Designing a minibinder against a MarR family regulator

A histidine on one helix of the target, a MarR family transcriptional regulator from Eubacteriales, offers a ring that can both pack and form hydrogen bonds. The starting design, a 76-residue minibinder, meets it with side chains from both of its helices.

Target sequence: MTIPSTIDSRHAVFGSLFLLSTKLEAIGNDFLDELTVKQWFFLAVLTTFFKEPPTVGQLAAQMGNSHQNVKQLALRLEEKGFIDIRKDTSDRRVLRIVPLEKAQEYEKLHHAKNEIFLKTLFEGFSSTELKKLQDGLASLYENLLQMQGENK

Starting binder sequence: MSKKEKKEKEKEKKKKVKELKELLKQFAKEFDEMMEEVIKSPGMSKEKKEDQLSTIKQKKEFMTAFFKSKIKKVKQ

Predicted structure:
């Protein structure tokens, strides 16, 4: 895809964010064994950010996703044997998400493959180009945070 | 505003609409091609195909709505 240089860059970038996010997910879904990208991201967040089993709500907050969507991902991953959904021992109304051995084995087996994917994704970028992209995305993120705060 | 200035502003408005329509067309084509690739994929599971097609369709709909709304506003 080629975006003409005469088009307003704000519109081109805005549209590109949707397109690139979707394209990355499509490529990732073809790349990953057994899991969708959404399911993989669930496990990545679960195993990276939580020392103790989180609730669905805690995991949803960390993922930036809805409670309903995260619960559906959890049910699917439980079916696949990656996690166990357990009632809390102190309050049985609370559900906790426990990663199982299969989740750790999956990460280990796919580590090198994931590193190759990332290297390929940024092939042809100089360090300077990548830093400029990082800075631009960070600025957009800051603007989004401000827009959320102003609507409150 | 002079008659010449009104005519020049209307010309710029039409140019901006044309550029937005071309950009929308290019993005929509990319989404359609992605959906086609997913449908044709021989190695992708049914679960992955369904998930991906739903995602592509939703994102295409959001982007299309944005550009159509912007085009309508520029015409006003």
């Amino acid at each position: 895809m080629t975006i003409p240089s005469t088009i307003d860059s704000r519109h081109a970038v805005f549209g590109s964010l949707f397109l690139l996010s979707t394209k990355l997910e499509a490529i990732g879904n073809d790349f990953l064994d057994e899991l969708t990208v959404k399911q993989w991201f669930f496990l990545a967040v679960l195993t990276t950010f939580f020392k103790e089993p989180p609730t669905v709500g805690q995991l949803a907050a960390q993922m930036g996703n809805s409670h309903q969507n995260v619960k559906q991902l959890a049910l699917r991953l439980e079916e696949k044997g990656f996690i166990d959904i357990r009632k809390d021992t102190s309050d049985r109304r609370v559900l906790r998400i426990v990663p199982l051995e299969k989740a750790q084995e999956y990460e280990k087996l796919h580590h090198a493959k994931n590193e190759i994917f990332l290297k390929t994704l940024f092939e042809g970028f100089s360090s300077t180009e990548l830093k400029k992209l990082q800075d631009g995305l960070a600025s957009l993120y800051e603007n989004l945070l401000q827009m959320q705060g102003e609507n409150k | 505003m002079s008659k010449k200035e009104k005519k020049e502003k209307e010309k710029e408005k039409k140019k901006k609409v044309k550029e937005l329509k071309e950009l929308l067309k290019q993005f929509a084509k990319e989404f359609d091609e992605m959906m086609e690739e997913v449908i044709k994929s021989p190695g992708m599971s049914k679960e992955k195909k369904e998930d991906q097609l739903s995602t592509i369709k939703q994102k295409k709909e959001f982007m299309t709505a944005f550009f159509k709304s912007k085009i309508k506003k520029v015409k006003q």

All structures and outcomes here are computed predictions, and none has been checked in the laboratory. Each design edits the running best, which at first is the starting binder.

1. What does D51R+K59T do, when binder D51 forms a salt bridge with target K38, packs against T36 and lies near E25, and binder K59 only grazes target F18 and T22? Predicted affinity falls, and the binder can no longer be placed reliably. Arginine may be repelled by target K38, though the effects of the two edits cannot be separated.

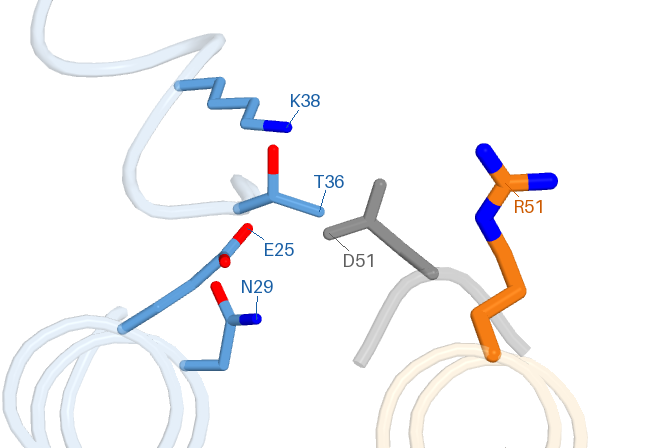
D51R is shown with target E25, N29, T36 and K38, the old side chain in gray, the new one in orange and the target residues in blue. In every panel, a dashed line is a polar contact in that particular model; some don't hold up in repeat predictions, and the text doesn't count them.

2. Binder E47, in the second helix, hydrogen-bonds to target Q39 and forms salt bridges with R76 and K80, so how does E47P fare? It is predicted to be harmful, and no dependable bound arrangement emerges. Proline removes the negative charge and may also disturb the helix.

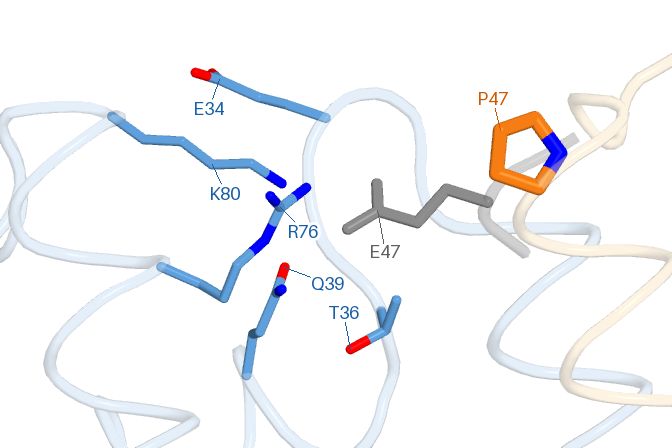
E47P is shown with target Q39, R76 and K80.

3. What follows from Q26E+I56T, given that binder Q26 brushes target residues M1 to P4 and binder I56 rests on target T22? The pair is predicted to be harmless but brings no gain, and is not kept. E26 skims target M1 and T2, while T56 still meets T22, so the interface changes little.

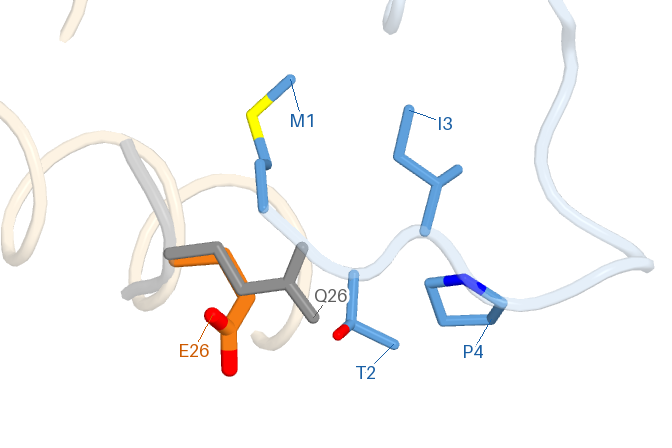
Q26E is shown beside target M1, T2, I3 and P4.

4. Binder F27 lies against target M1, A12, G15, S16 and L19, while binder K70 just reaches the target histidine, H11. What happens with F27R+K70H? The design comes out behind in the prediction, with its placement uncertain. Putting a charge on a largely nonpolar patch is a plausible cause, although K70H may contribute.

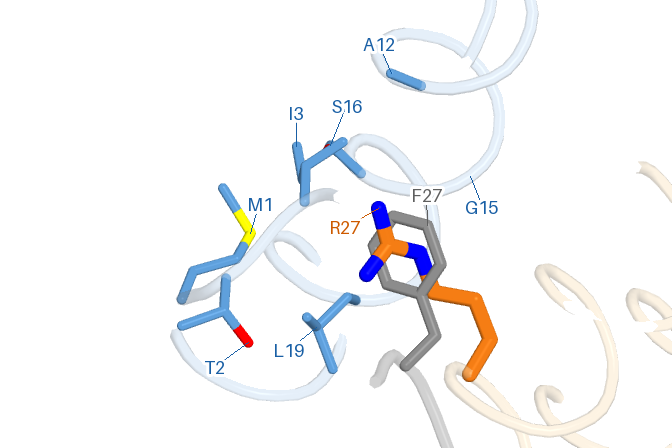
F27R is shown with target M1, A12, G15, S16 and L19.

5. How does Q26F fare, replacing the binder glutamine that brushes the target's N-terminal loop? Predicted affinity rises sharply, and this becomes the running best. F26 packs against target M1, T2, I3, P4 and L19, probably because a broad nonpolar ring can fill the space between loop and helix. Binder K15 and E19 also gain contacts farther along the loop, while some others go, including that of binder F31 with target F18.

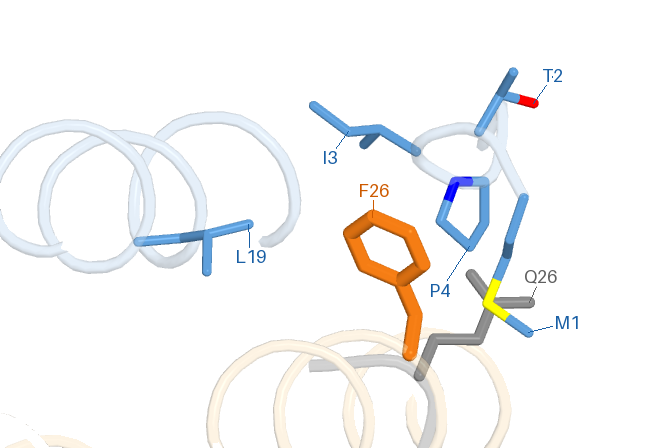
Q26F is shown with target M1, T2, I3, P4 and L19.

6. Binder K15 now leans on target I7, and binder V38 has no lasting contact with the target. What does K15R+V38T do? The modelled interaction gets stronger, and both edits are carried forward. R15 still meets target I7, T38 stays off the interface, and binder D51 gains packing against target T36 and K38, while binder S41 loses a hydrogen bond to target D30. These shifts do not clearly explain the gain.

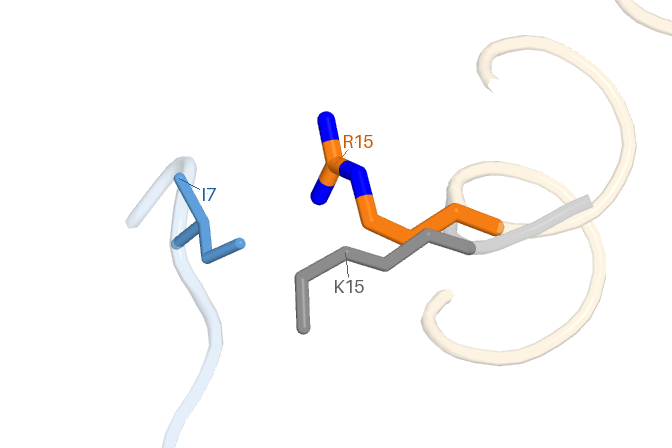
K15R is shown next to target I7.

7. What comes of L23E+F27M+K29V+F31L along the first helix? Binder L23 covers target P4, T6, H11 and A12; binder F27 covers G15, S16 and L19; binder K29 touches M1; and binder F31 meets L19 and T22. Predicted affinity falls steeply, and no trustworthy complex remains. Burying a carboxylate while removing two aromatic rings probably spoils the nonpolar face, but no single edit can be blamed.

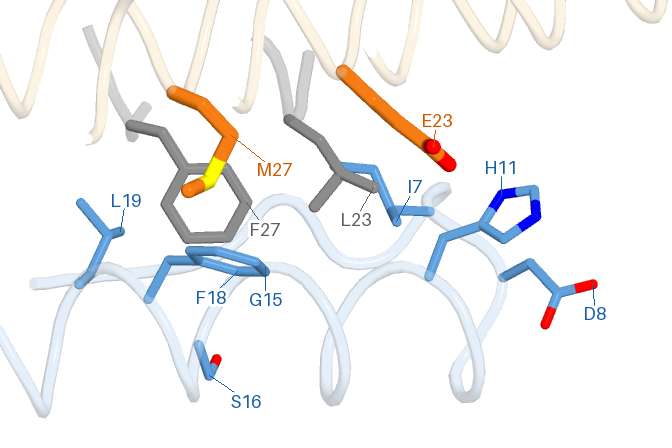
L23E and F27M are shown with target I7, H11, G15, S16 and L19.

8. Binder K3 sits early in the first helix without a steady partner on the target, so what does K3H change? The prediction is essentially unchanged, and the running best stays. H3 finds no partner either, which likely accounts for the result.

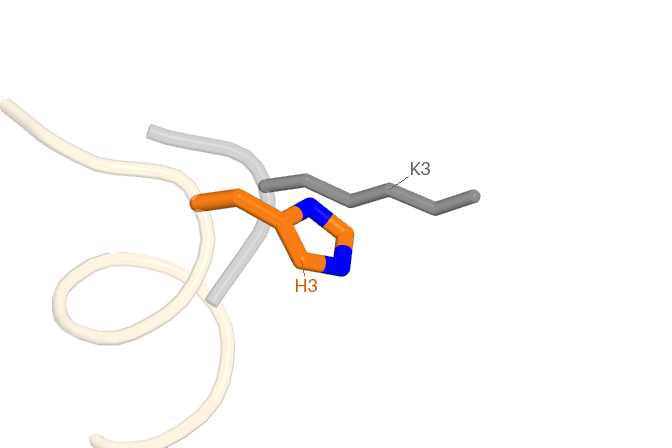
K3H is shown with no target residue near enough to draw.

9. How does L20T+F26I fare, where binder L20 rests on target H11 and binder F26 spans target M1 to P4 and L19? It comes out behind in the prediction. T20 hardly reaches the histidine, and I26 keeps only target M1 and I3. Both replacements are smaller and branch near the backbone, so reduced packing or a less stable helix could be responsible.

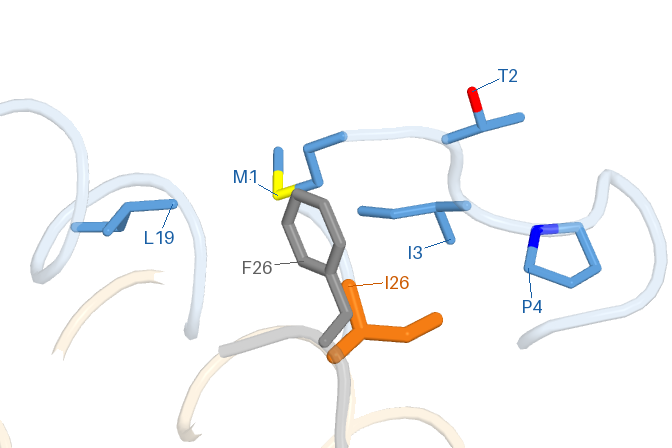
F26I is shown with target M1, T2, I3, P4 and L19.

10. What if F26K alone replaces that ring between the target's loop and L19? The modelled interaction gets much weaker. K26 makes no lasting contact, and binder L23 loses target P4 and T6. This isolated edit suggests that the ring also holds the loop against neighbouring binder residues, which a flexible, charged chain does not manage.

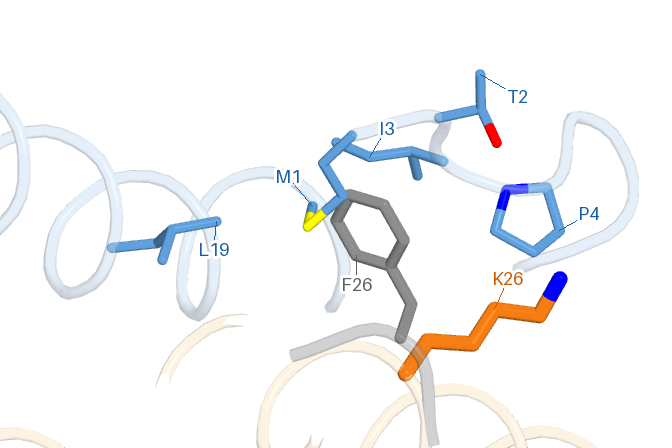
F26K is shown beside target M1 to P4 and L19.

11. With binder L20 against target H11 and binder K29 against target M1, what is the effect of L20A+K29Q? The pair is predicted to be very harmful. Neither new residue keeps a steady contact, and binder E19 loses its hydrogen bond to the backbone of target I7, although binder K70 gains one to H11. The shorter side chains may leave both ends of the target's N-terminal segment less supported.

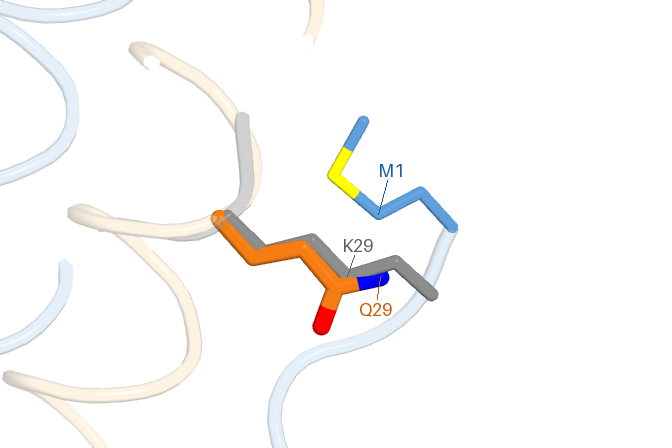
K29Q is shown next to target M1.

12. Binder L23 nestles among target P4, T6, H11 and A12, so how does L23M compare? Predicted affinity falls. M23 retains the other partners but loses target P4, and the hydrogen bond from binder E19 moves from target I7 to T6. Both side chains are nonpolar, so leucine's branched shape probably fits this hollow better.

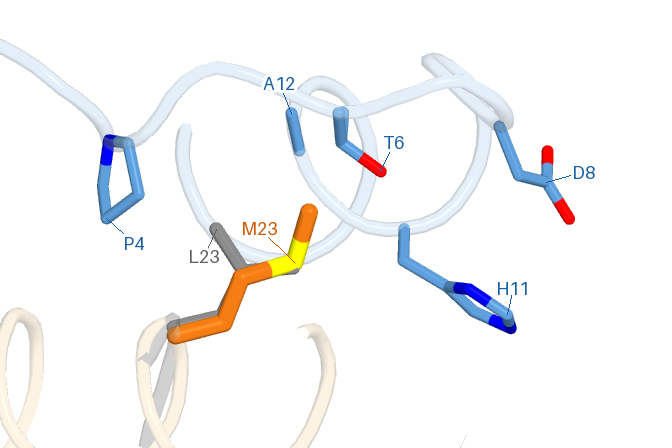
L23M is shown among target P4, T6, H11 and A12.

13. What does K59M+M63S do in the second helix, where binder K59 grazes target F18 and T22 and binder M63 lies on target G15 and F18? The design comes out far behind in the prediction. M59 now packs against target F18, but S63 has no steady contact. The new packing apparently cannot make up for the loss of nonpolar bulk at 63, though removing the lysine may carry its own cost.

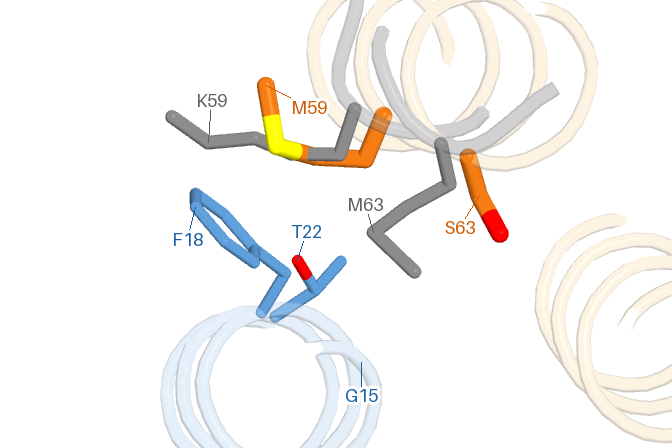
K59M and M63S are shown with target G15, F18 and T22.

14. What results from M1S+E22A+M63I+K70Q? Binder M1 has no steady partner, binder E22 skims target P4, binder M63 covers target G15 and F18, and binder K70 rests on target H11. The set is predicted to be helpful, and all four edits join the running best. A22 packs against target P4, I63 keeps F18, Q70 both packs against and hydrogen-bonds to H11, and S1 remains free. A closer fit at the proline and a neutral partner for the histidine are plausible reasons, but neither is tested alone.

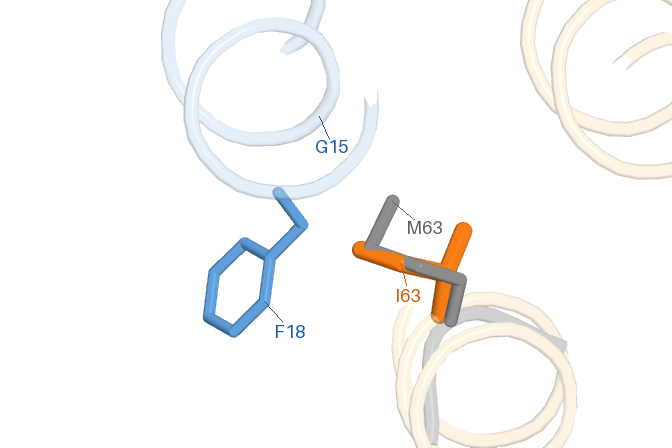
M63I is shown with target G15 and F18.

15. How does L23V+E47K fare, given binder L23's place among target P4, T6, H11 and A12 and binder E47's links to target Q39, R76 and K80? Predicted affinity falls a long way. V23 reaches only target P4, and K47 sets a positive charge beside target R76. Lost packing and charge repulsion probably both contribute.

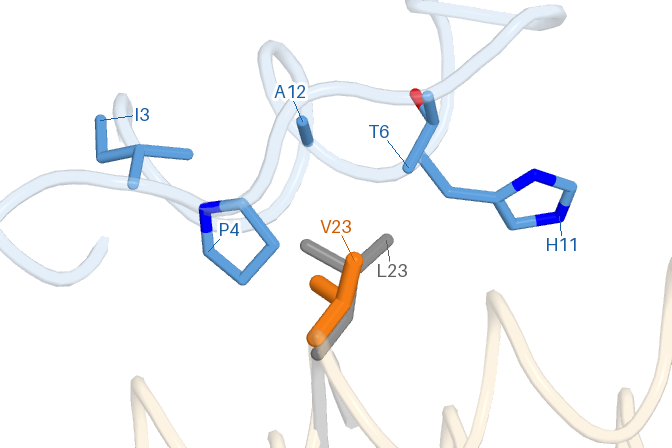
L23V is shown with target P4, T6, H11 and A12.

16. What about R15K+E19V+L23F+F27Y? Binder R15 and E19 hold the target loop around T6 and I7, binder L23 fills the hollow by target H11, and binder F27 covers target G15, S16 and L19. The modelled interaction gets weaker. K15 lets go of target I7, V19 only brushes T6, and F23 loses T6, while Y27 hydrogen-bonds to the backbone of target A12 and S16. The looser hold on the loop may outweigh those new bonds.

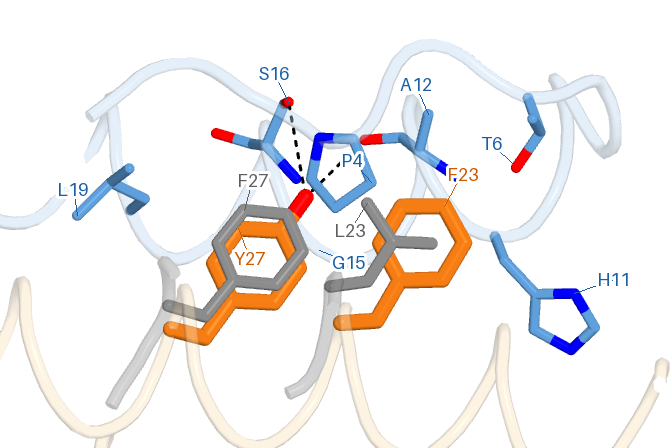
F27Y and L23F are shown with target P4, H11, A12, G15, S16 and L19.

17. What does F26S+D32E+D51E+F67L bring? Binder F26 spans target M1 to P4 and L19, binder D32 has no steady partner, binder D51 engages target T36 and K38, and binder F67 touches target H11. The combination is predicted to be strongly harmful. S26 scarcely reaches target T2, E51 loses the salt bridge to K38, and E32 and L67 make no lasting contact. Losing the ring at 26 is a likely cause, in keeping with F26K, but the other edits may add to it.

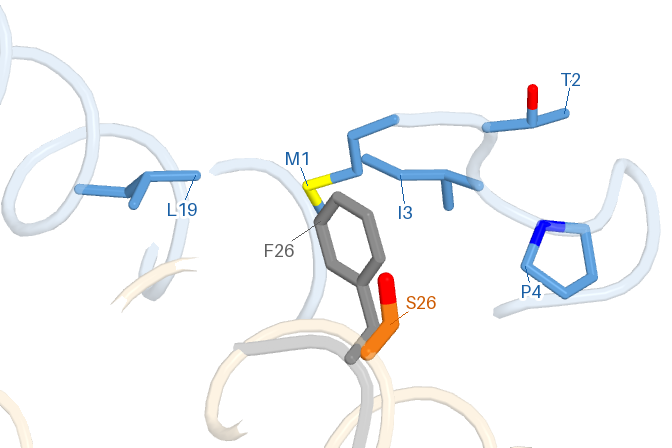
F26S is shown with target M1, T2, I3, P4 and L19.

The overall best is design 14, which carries M1S+K15R+E22A+Q26F+V38T+M63I+K70Q. It comes out far ahead of the starting binder in the prediction, with a confidently modelled interface.

Final binder sequence: SSKKEKKEKEKEKKRKVKELKALLKFFAKEFDEMMEETIKSPGMSKEKKEDQLSTIKQKKEFITAFFKSQIKKVKQ

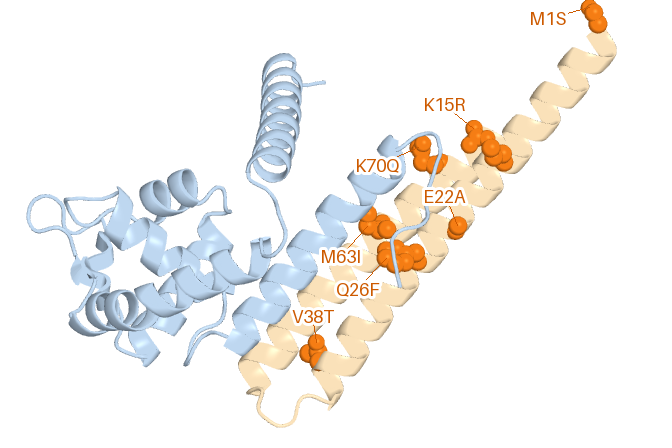
The final complex is shown with the target in pale blue, the binder in pale orange and the side chains that differ from the start as orange spheres.

The predictions favor a nonpolar face on the binder's first helix that engages both the target's N-terminal loop and the helix after it. Single edits give the clearest evidence for phenylalanine at binder position 26 and leucine at 23. Binder L20, F27 and F31 extend this face, while R15, E19 and A22 hold the loop, though these were varied only in combinations.

On the second helix, the favored design has a nonpolar side chain at 63 against target F18, and surrounds target H11 with binder F66, F67 and Q70. It also keeps acidic residues at 47, facing target R76 and K80, and at 51, facing target K38. The predictions argue against shrinking the central nonpolar side chains or replacing them with charged ones, reversing either of those acidic charges, and placing proline at 47.